# Mutations in a minibinder against a SnoaL-like domain-containing protein

The target is a SnoaL-like domain-containing protein from unclassified Halieaceae.

Target sequence: MKLIHSTILSAMVAMAPLTVYAGHHESEKHAKPNLKNAVDQLMDAFEKESVAMFDDAMAKDSDMVTFGTDASERWVGFDEVRDSFAKQVSAFEVERIDTKSQVIKTSNSGEVAWFSQIVDWHISNNGKSQTVPGIRVTGVLEKRGEHWKIVQFHTSAPVQGQVVEY

Starting binder sequence: MKPGEKYKLIILKDVEEKKDKDGNTYYVGKYSIWYFNEEGLLVRPPELTEKTSKDPNSFPKIEIEEN

Modelled complex:
Amino acid sequence: MKLIHSTILSAMVAMAPLTVYAGHHESEKHAKPNLKNAVDQLMDAFEKESVAMFDDAMAKDSDMVTFGTDASERWVGFDEVRDSFAKQVSAFEVERIDTKSQVIKTSNSGEVAWFSQIVDWHISNNGKSQTVPGIRVTGVLEKRGEHWKIVQFHTSAPVQGQVVEY
Amino acid sequence: MKPGEKYKLIILKDVEEKKDKDGNTYYVGKYSIWYFNEEGLLVRPPELTEKTSKDPNSFPKIEIEEN
Repeated sequence: MKLIHSTILSAMVAMAPLTVYAGHHESEKHAKPNLKNAVDQLMDAFEKESVAMFDDAMAKDSDMVTFGTDASERWVGFDEVRDSFAKQVSAFEVERIDTKSQVIKTSNSGEVAWFSQIVDWHISNNGKSQTVPGIRVTGVLEKRGEHWKIVQFHTSAPVQGQVVEY
Repeated sequence: MKPGEKYKLIILKDVEEKKDKDGNTYYVGKYSIWYFNEEGLLVRPPELTEKTSKDPNSFPKIEIEEN
């Protein structure tokens, strides 16, 4: 069997624009709103309880992998995570999601981005409100045409103390 | 709840349709339980639990219980 791997030749072409780009920090300011909006749309979909917003944010790849906070929450493919999203947003009312400590970076080619953030969930049911603070979210986006799409995300909840003592 | 646990969230994650041995339909509500201290930190890994019912719409979606 012949090893056939995707060639990563586009990296050499991308280096020339990066040299020019280093002198144009103001173009980063104009690009940030589109990328930041794409990053924020994941939490906005949860906050608005909107499957349509979730669908628009996601790359919809059949082999993408995403993680929720629960031990069983590893989803392979868009269909699995979309089904889980739809079930979860029907389960409780989200009052607000506050995003903090957000960092967004792009690759040298400008075709891939990744982020990390901390979110506080403010939820309610039957007149009772609770905050679930400090949820960590990371993800990766690819530029698909003129739009940024999420190709991976991971969420985790902090726990008290150390998992392993040493 | 144990000492130091101040509240828990009981969150409905899924409802599955099942058949009993006689072919009657029933439903399993799958829940995740999150236990928090006063600072809002998880003090245990989320627990999984289940409830059954003949009515798929009878499962509470979320419950908040305080110690």

All structures and effects on binding described here come from computational prediction, not from laboratory measurement.

## Asp14→Glu + Leu42→Trp

The Asp14→Glu + Leu42→Trp mutant is predicted to bind less strongly than the starting design. The mutations lengthen an acidic side chain in the binder's first strand and place a bulky aromatic ring in one of its loops. Neither the starting design nor the mutant has a reliable position on the target, so contacts cannot explain the loss, and it cannot be assigned to either mutation alone. Neither is kept.

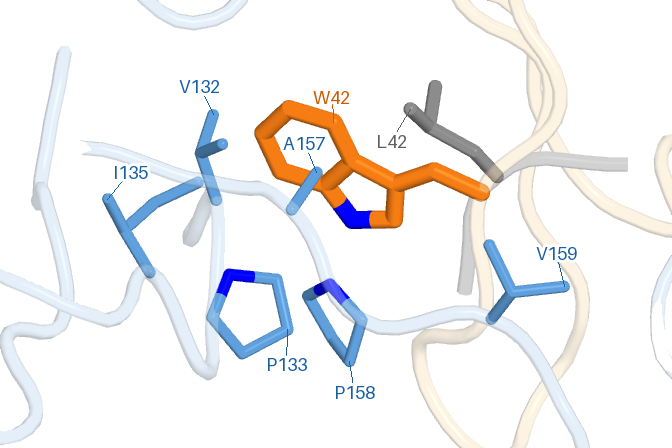
Binder Leu42→Trp, with the old side chain in gray, the new one in orange, and target residues including Val132, Ile135, Ala157 and Val159 in blue. Each close-up shows one of several predicted models, with close polar atoms joined by dashes; the description keeps to bonds found in a majority of the models.

## Lys61→Arg

The predicted outcome of Lys61→Arg for engagement of the target is essentially no change. This binder loop position keeps its positive charge, now spread over a guanidinium group. The binder's placement is uncertain with either residue, so the result says little about what the site prefers. The starting design remains the best design so far.

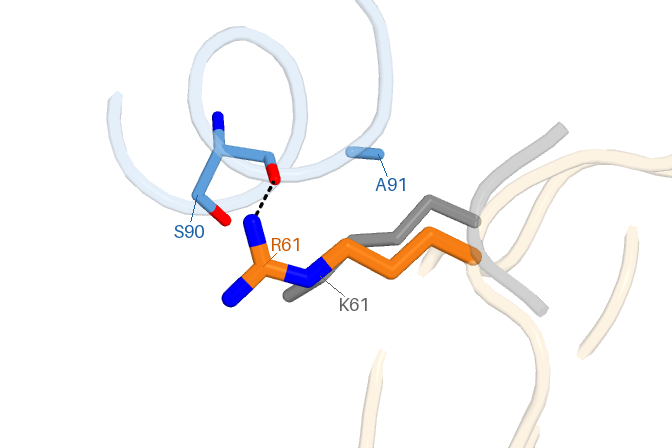
Binder Lys61→Arg, shown with target Ser90 and Ala91.

## Ile64→Glu

After Ile64→Glu, predicted binding appears about the same. The mutation replaces a branched hydrophobic side chain in the binder's fourth strand with a charged one. With no dependable binding mode before or after, this is weak evidence that a formed interface would tolerate the charge. Ile64 is retained.

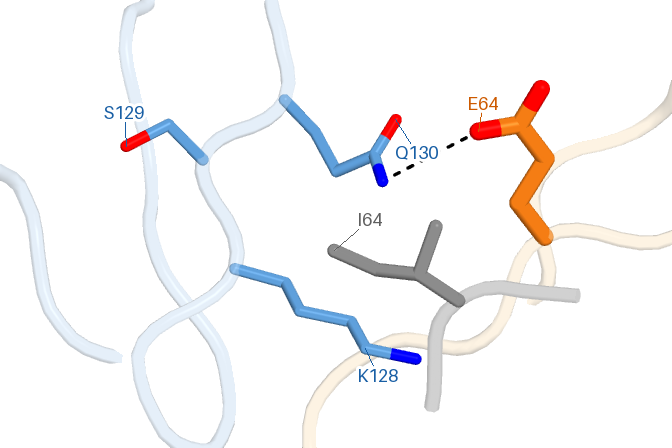
Binder Ile64→Glu, shown with target Lys128, Ser129 and Gln130.

## Leu41→Phe + Leu48→Glu

The Leu41→Phe + Leu48→Glu change seems to help predicted binding. The binder now adopts a defined position on the target. Its Phe41, in a loop, rests against target Gln160. Its Glu48, in the third strand, hydrogen-bonds to target Ser72 and lies against target Asp70, despite their shared negative charge.

An aromatic ring offers a broad surface to a glutamine side chain, and a carboxylate can accept hydrogen bonds that leucine cannot. Either could help to settle the binder, but their contributions are not separated. Both mutations are carried forward.

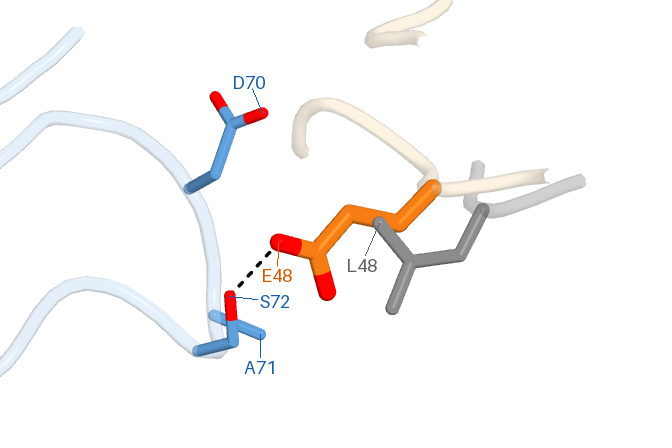
Binder Leu48→Glu, shown with target Asp70, Ala71 and Ser72.

## Ile62→Val

The Ile62→Val mutant is predicted to form a more stable complex than the best design so far. In the binder's fourth strand, Ile62 packs against target strand residues Ile123, Ser124 and Asn125 and makes a backbone hydrogen bond to Asn125. Val62 retains only the packing with Asn125, and binder Lys61 loses contact with target Ala91.

These losses do not account for the gain. Valine keeps the β-branching that suits a strand while being one carbon smaller, which may ease the fit. Val62 is carried forward.

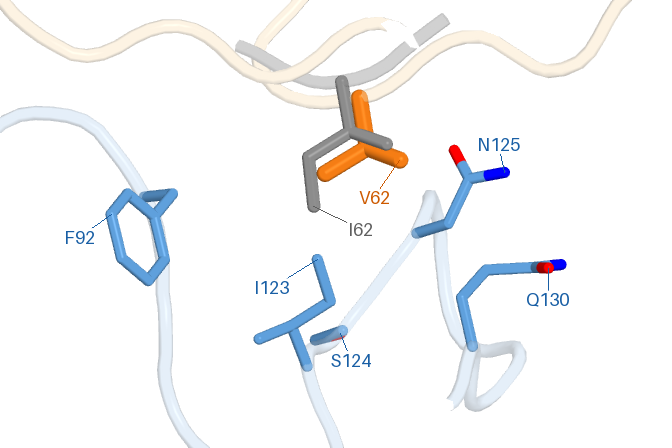
Binder Ile62→Val, shown with target Phe92, Ile123, Ser124, Asn125 and Gln130.

## Ile11→Gln

The Ile11→Gln mutant is expected to bind far less strongly than the best design so far. Ile11, in the binder's first strand, sits against the hydrophobic side chains of target Phe92 and Ile123. With glutamine, the binder no longer has a reliable position. A polar amide is costly to bury without hydrogen-bond partners, so the mutation probably removes a hydrophobic anchor. Ile11 stays.

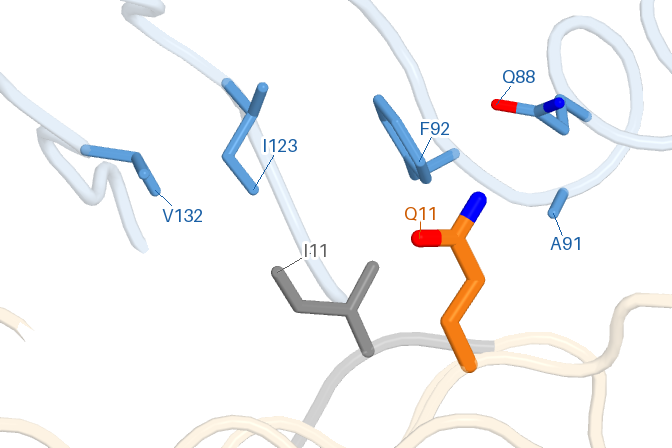
Binder Ile11→Gln, shown with target residues including Phe92, Ile123 and Val132.

## Leu42→Trp

For Leu42→Trp alone, the computed outcome is a large loss of engagement. Binder Leu42 packs against Ala157 and Val159 in a target loop, while its backbone hydrogen-bonds to the backbone of target Gln160. The mutant has no well-defined binding mode. Tryptophan is also hydrophobic, so the likely difficulty is the size and shape of its rigid indole ring. The mutation is rejected.

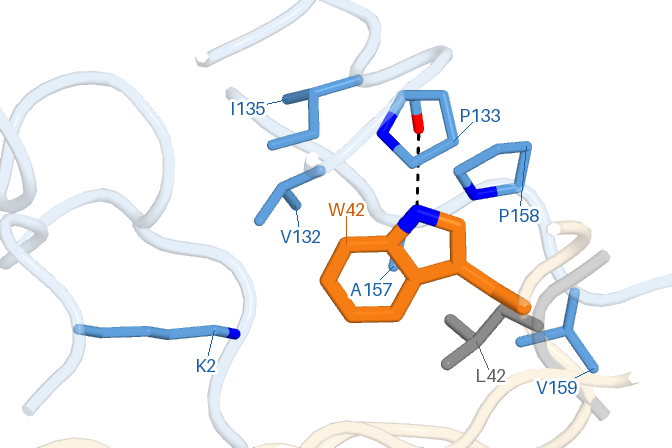
Binder Leu42→Trp, shown with target residues including Val132, Ile135, Ala157 and Val159.

## Glu47→Arg

After Glu47→Arg, modelled binding is sharply reduced. Glu47, in the binder's third strand, only grazes target Asp70, and Arg47 makes no persistent contact with the target. Elsewhere, binder Lys13 loses its packing with target Phe92, while binder Lys61 regains contact with target Ala91.

A positive charge near Asp70 might look attractive, but no salt bridge forms there. The contacts do not explain a loss this large, and an indirect effect on the binder's conformation is possible. Glu47 is retained.

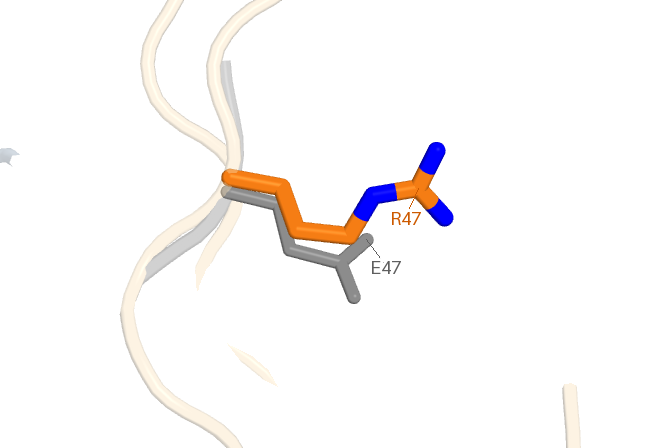
Binder Glu47→Arg, with no target residue near enough to be drawn.

## Leu12→His

The Leu12→His change seems to hurt predicted binding severely. Leu12, in the binder's first strand, covers Ala91 on a target helix. With histidine, the placement of the whole binder becomes uncertain. Alanine's methyl group offers no polar partner to an imidazole ring, which suggests that an aliphatic side chain suits this spot better. Leu12 stays.

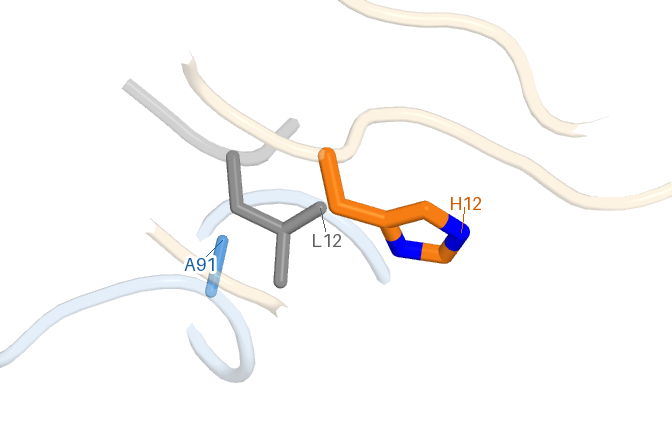
Binder Leu12→His, shown with target Ala91.

## Asp14→Trp

The Asp14→Trp mutation is predicted to be roughly neutral for binding. Binder Asp14 packs against Lys87 on the target helix and forms a salt bridge with it. Trp14 gives up the salt bridge but lies against both Lys87 and Gln88. Binder Lys13 loses its packing with target Gln88 and Phe92, and binder Glu48 comes close to the similarly charged target Glu73.

The ring's added packing may offset these losses, and the salt bridge appears dispensable. With no net gain, the mutation is not adopted.

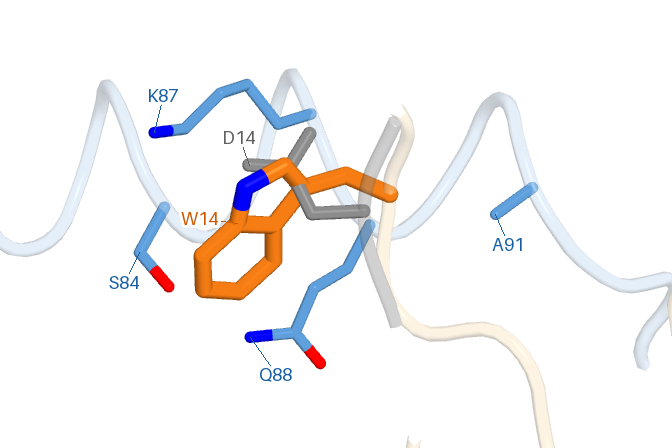
Binder Asp14→Trp, shown with target Ser84, Lys87, Gln88 and Ala91.

## Asp14→Glu

The Asp14→Glu mutant is predicted to bind more strongly than the best design so far. Binder Glu14 still packs against target Lys87, but the salt bridge gives way to a hydrogen bond with target Ser84, one helical turn away. Binder Lys61 gains contact with target Ala91, while binder Lys13 loses contact with target Phe92.

The extra methylene probably lets the carboxylate reach Ser84, a hydrogen bond that neither aspartate nor tryptophan makes. This mutation was also part of the unfavorable pair with Leu42→Trp in the starting design, showing that a combined result can say little about one component. Glu14 is carried forward.

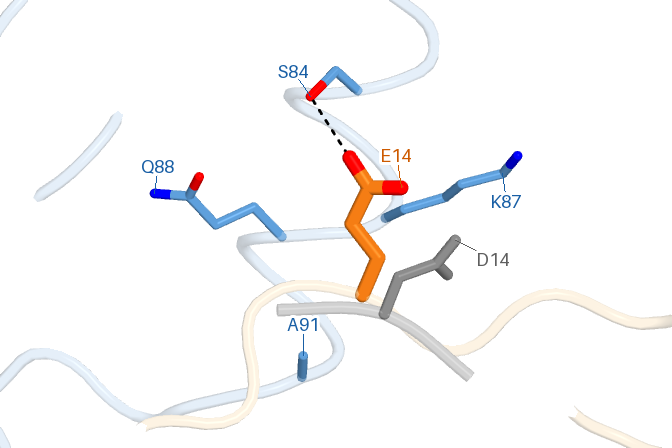
Binder Asp14→Glu, shown with target Ser84, Lys87, Gln88 and Ala91.

## Leu42→Trp in the Glu14 background

With Glu14 in place, the predicted outcome of Leu42→Trp is a large loss. This time the mutant has a defined position. Binder Trp42 keeps the contact with target Ala157 and the backbone hydrogen bond with Gln160, but leaves Val159. It reaches target Val132, Ile135 and Pro158 and hydrogen-bonds to the backbone of Pro133. Binder Pro46 also gains contact with target Thr69.

However, binder Trp34 loses its packing with target Thr69 and Ile135, and binder Ile11 loses target Ile123. The new indole appears to intrude on the surface used by Trp34, enlarging its own footprint at the expense of the wider interface. Leu42 is retained.

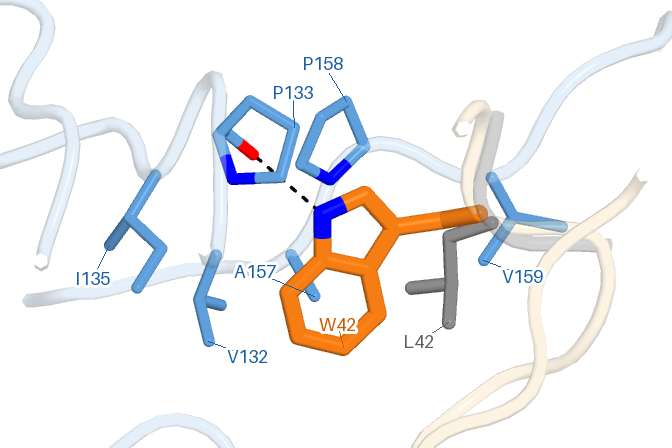
Binder Leu42→Trp in the Glu14 background, shown with target Val132, Pro133, Ile135, Ala157, Pro158 and Val159.

## Arg44→Lys

After Arg44→Lys, computed binding is more or less unchanged. Both residues make only glancing contact with target Val159 from a binder loop. The charge is conserved and the position is peripheral, which probably explains the tolerance. Arg44 stays.

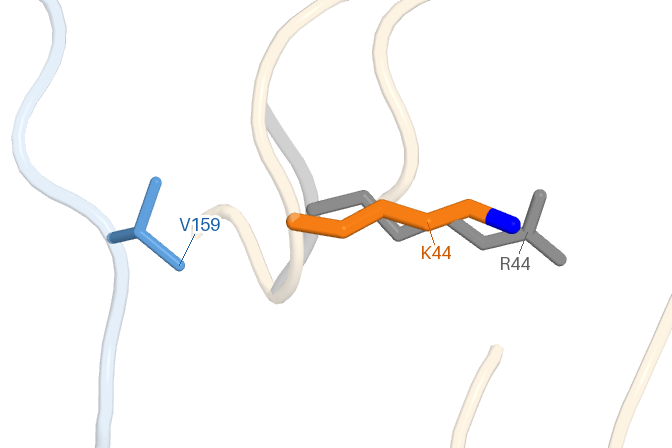
Binder Arg44→Lys, shown with target Val159.

## Ile11→Phe

The Ile11→Phe change seems to do considerable harm to predicted binding. Binder Phe11 keeps the contact with target Ile123 but loses the one with target Phe92. Taken with the glutamine mutant, this suggests that the site needs the right shape as well as hydrophobicity: compact, branched isoleucine meets both target residues, whereas the larger, flat ring does not. Ile11 is retained.

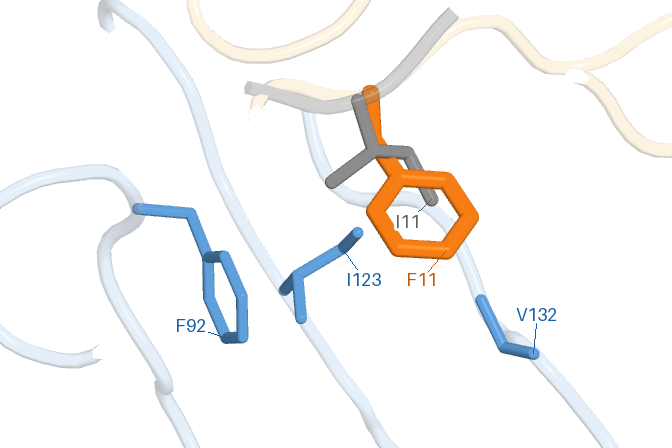
Binder Ile11→Phe, shown with target Phe92, Ile123 and Val132.

## Ile64→Val

The Ile64→Val mutation is predicted to stabilize binding. Binder Ile64 only brushes target Asn125 and Gln130, whereas Val64 packs against Gln130. A backbone-to-backbone hydrogen bond also appears between binder Leu12 and target Phe92. Binder Lys13 loses a salt bridge with target Asp70, and binder Lys61 loses its packing with target Ala91.

The shorter side chain may let the binder sit closer, with the new interactions outweighing those lost. The earlier neutral result for glutamate came before any interface was defined and offers no direct comparison. Val64 is carried forward.

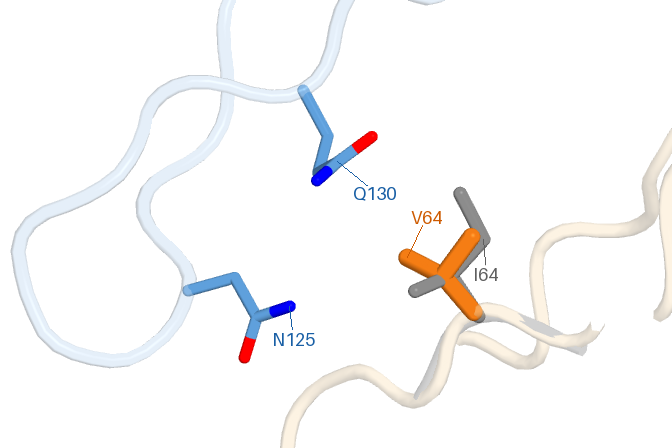
Binder Ile64→Val, shown with target Asn125 and Gln130.

## Leu42→Trp in the Val64 background

With Val64 in place, the Leu42→Trp mutant is predicted to bind far less strongly than the best design so far. Binder Trp42 again leaves target Val159, contacts Val132, Ile135, Ala157 and Pro158, and hydrogen-bonds to the backbones of Pro133 and Gln160. Binder Lys13 recovers its salt bridge with target Asp70, and binder Pro46 gains packing with target Thr69 and Asp70.

Against these gains, binder Trp34 again loses target Thr69 and Ile135, and the backbone bond between binder Leu12 and target Phe92 disappears. The recurring disturbance supports the inference that two tryptophans compete for the same space. Leu42 stays.

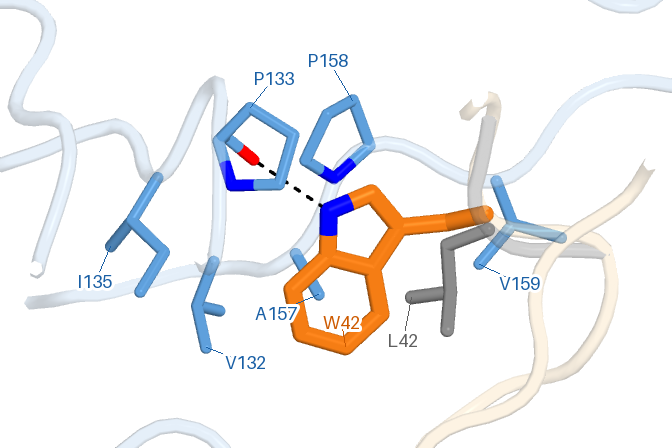
Binder Leu42→Trp in the Val64 background, shown with target Val132, Pro133, Ile135, Ala157, Pro158 and Val159.

## Trp34→Met

The predicted outcome of Trp34→Met for engagement of the target is a loss. From the binder's second strand, Trp34 spans target Thr69, Val132, Ile135 and Ala157. Met34 reaches only Val132, and the backbone bond between binder Leu12 and target Phe92 is lost. Methionine is hydrophobic but narrow and flexible, and probably cannot cover the surface that the indole does. Trp34 is retained.

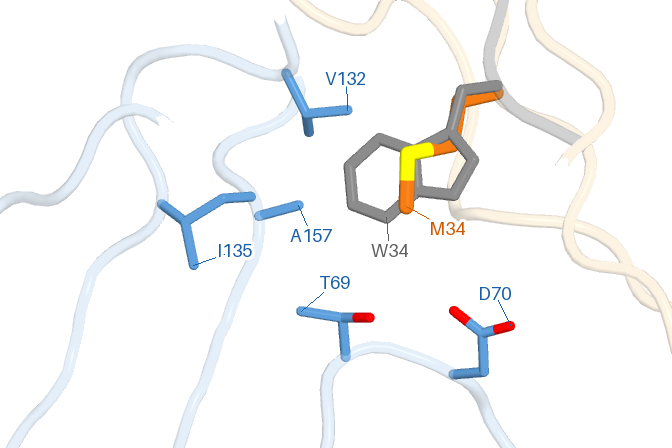
Binder Trp34→Met, shown with target Thr69, Asp70, Val132, Ile135 and Ala157.

## The final design

The best design overall carries Asp14→Glu + Leu41→Phe + Leu48→Glu + Ile62→Val + Ile64→Val. It is predicted to bind far better than the starting design, with a confidently modelled interface.

Final binder sequence: MKPGEKYKLIILKEVEEKKDKDGNTYYVGKYSIWYFNEEGFLVRPPEETEKTSKDPNSFPKVEVEEN

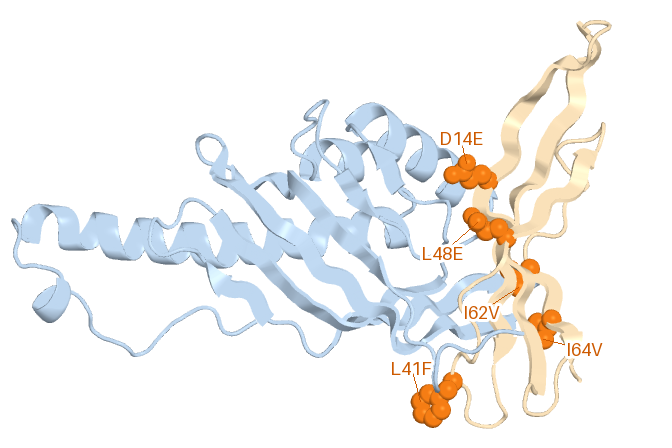
The final complex, with the target in pale blue, the binder in pale orange, and side chains that differ from the start as orange spheres.

## What the target wants from a binder

The predictions favor hydrophobic anchors of closely matched size. Binder Ile11 fits against target Phe92 and Ile123, and binder Leu12 covers target Ala91 while its backbone bonds to Phe92. Binder position 34 favors a broad aromatic side chain across target Thr69, Val132, Ile135 and Ala157. Nearby, position 42 favors the smaller leucine against target Ala157 and Val159, with a backbone bond to Gln160. In the binder's fourth strand, valine is preferred to isoleucine at position 62, against target Ile123 and Asn125, and at position 64, against target Gln130.

Around these anchors, the predictions favor a binder glutamate at position 14 that reaches target Ser84. Binder Phe41 against target Gln160 and binder Glu48 hydrogen-bonded to target Ser72 are supported only as a pair. The final model also has salt bridges from binder Lys13 to target Glu73 and from binder Lys61 to target Glu93, though their contributions are not isolated.

The predictions argue against glutamine or phenylalanine at binder position 11, histidine at 12, methionine at 34, tryptophan at 42 and, for reasons that remain unclear, arginine at 47. They favor side chains that preserve their neighbors' packing over those that simply touch more of the target.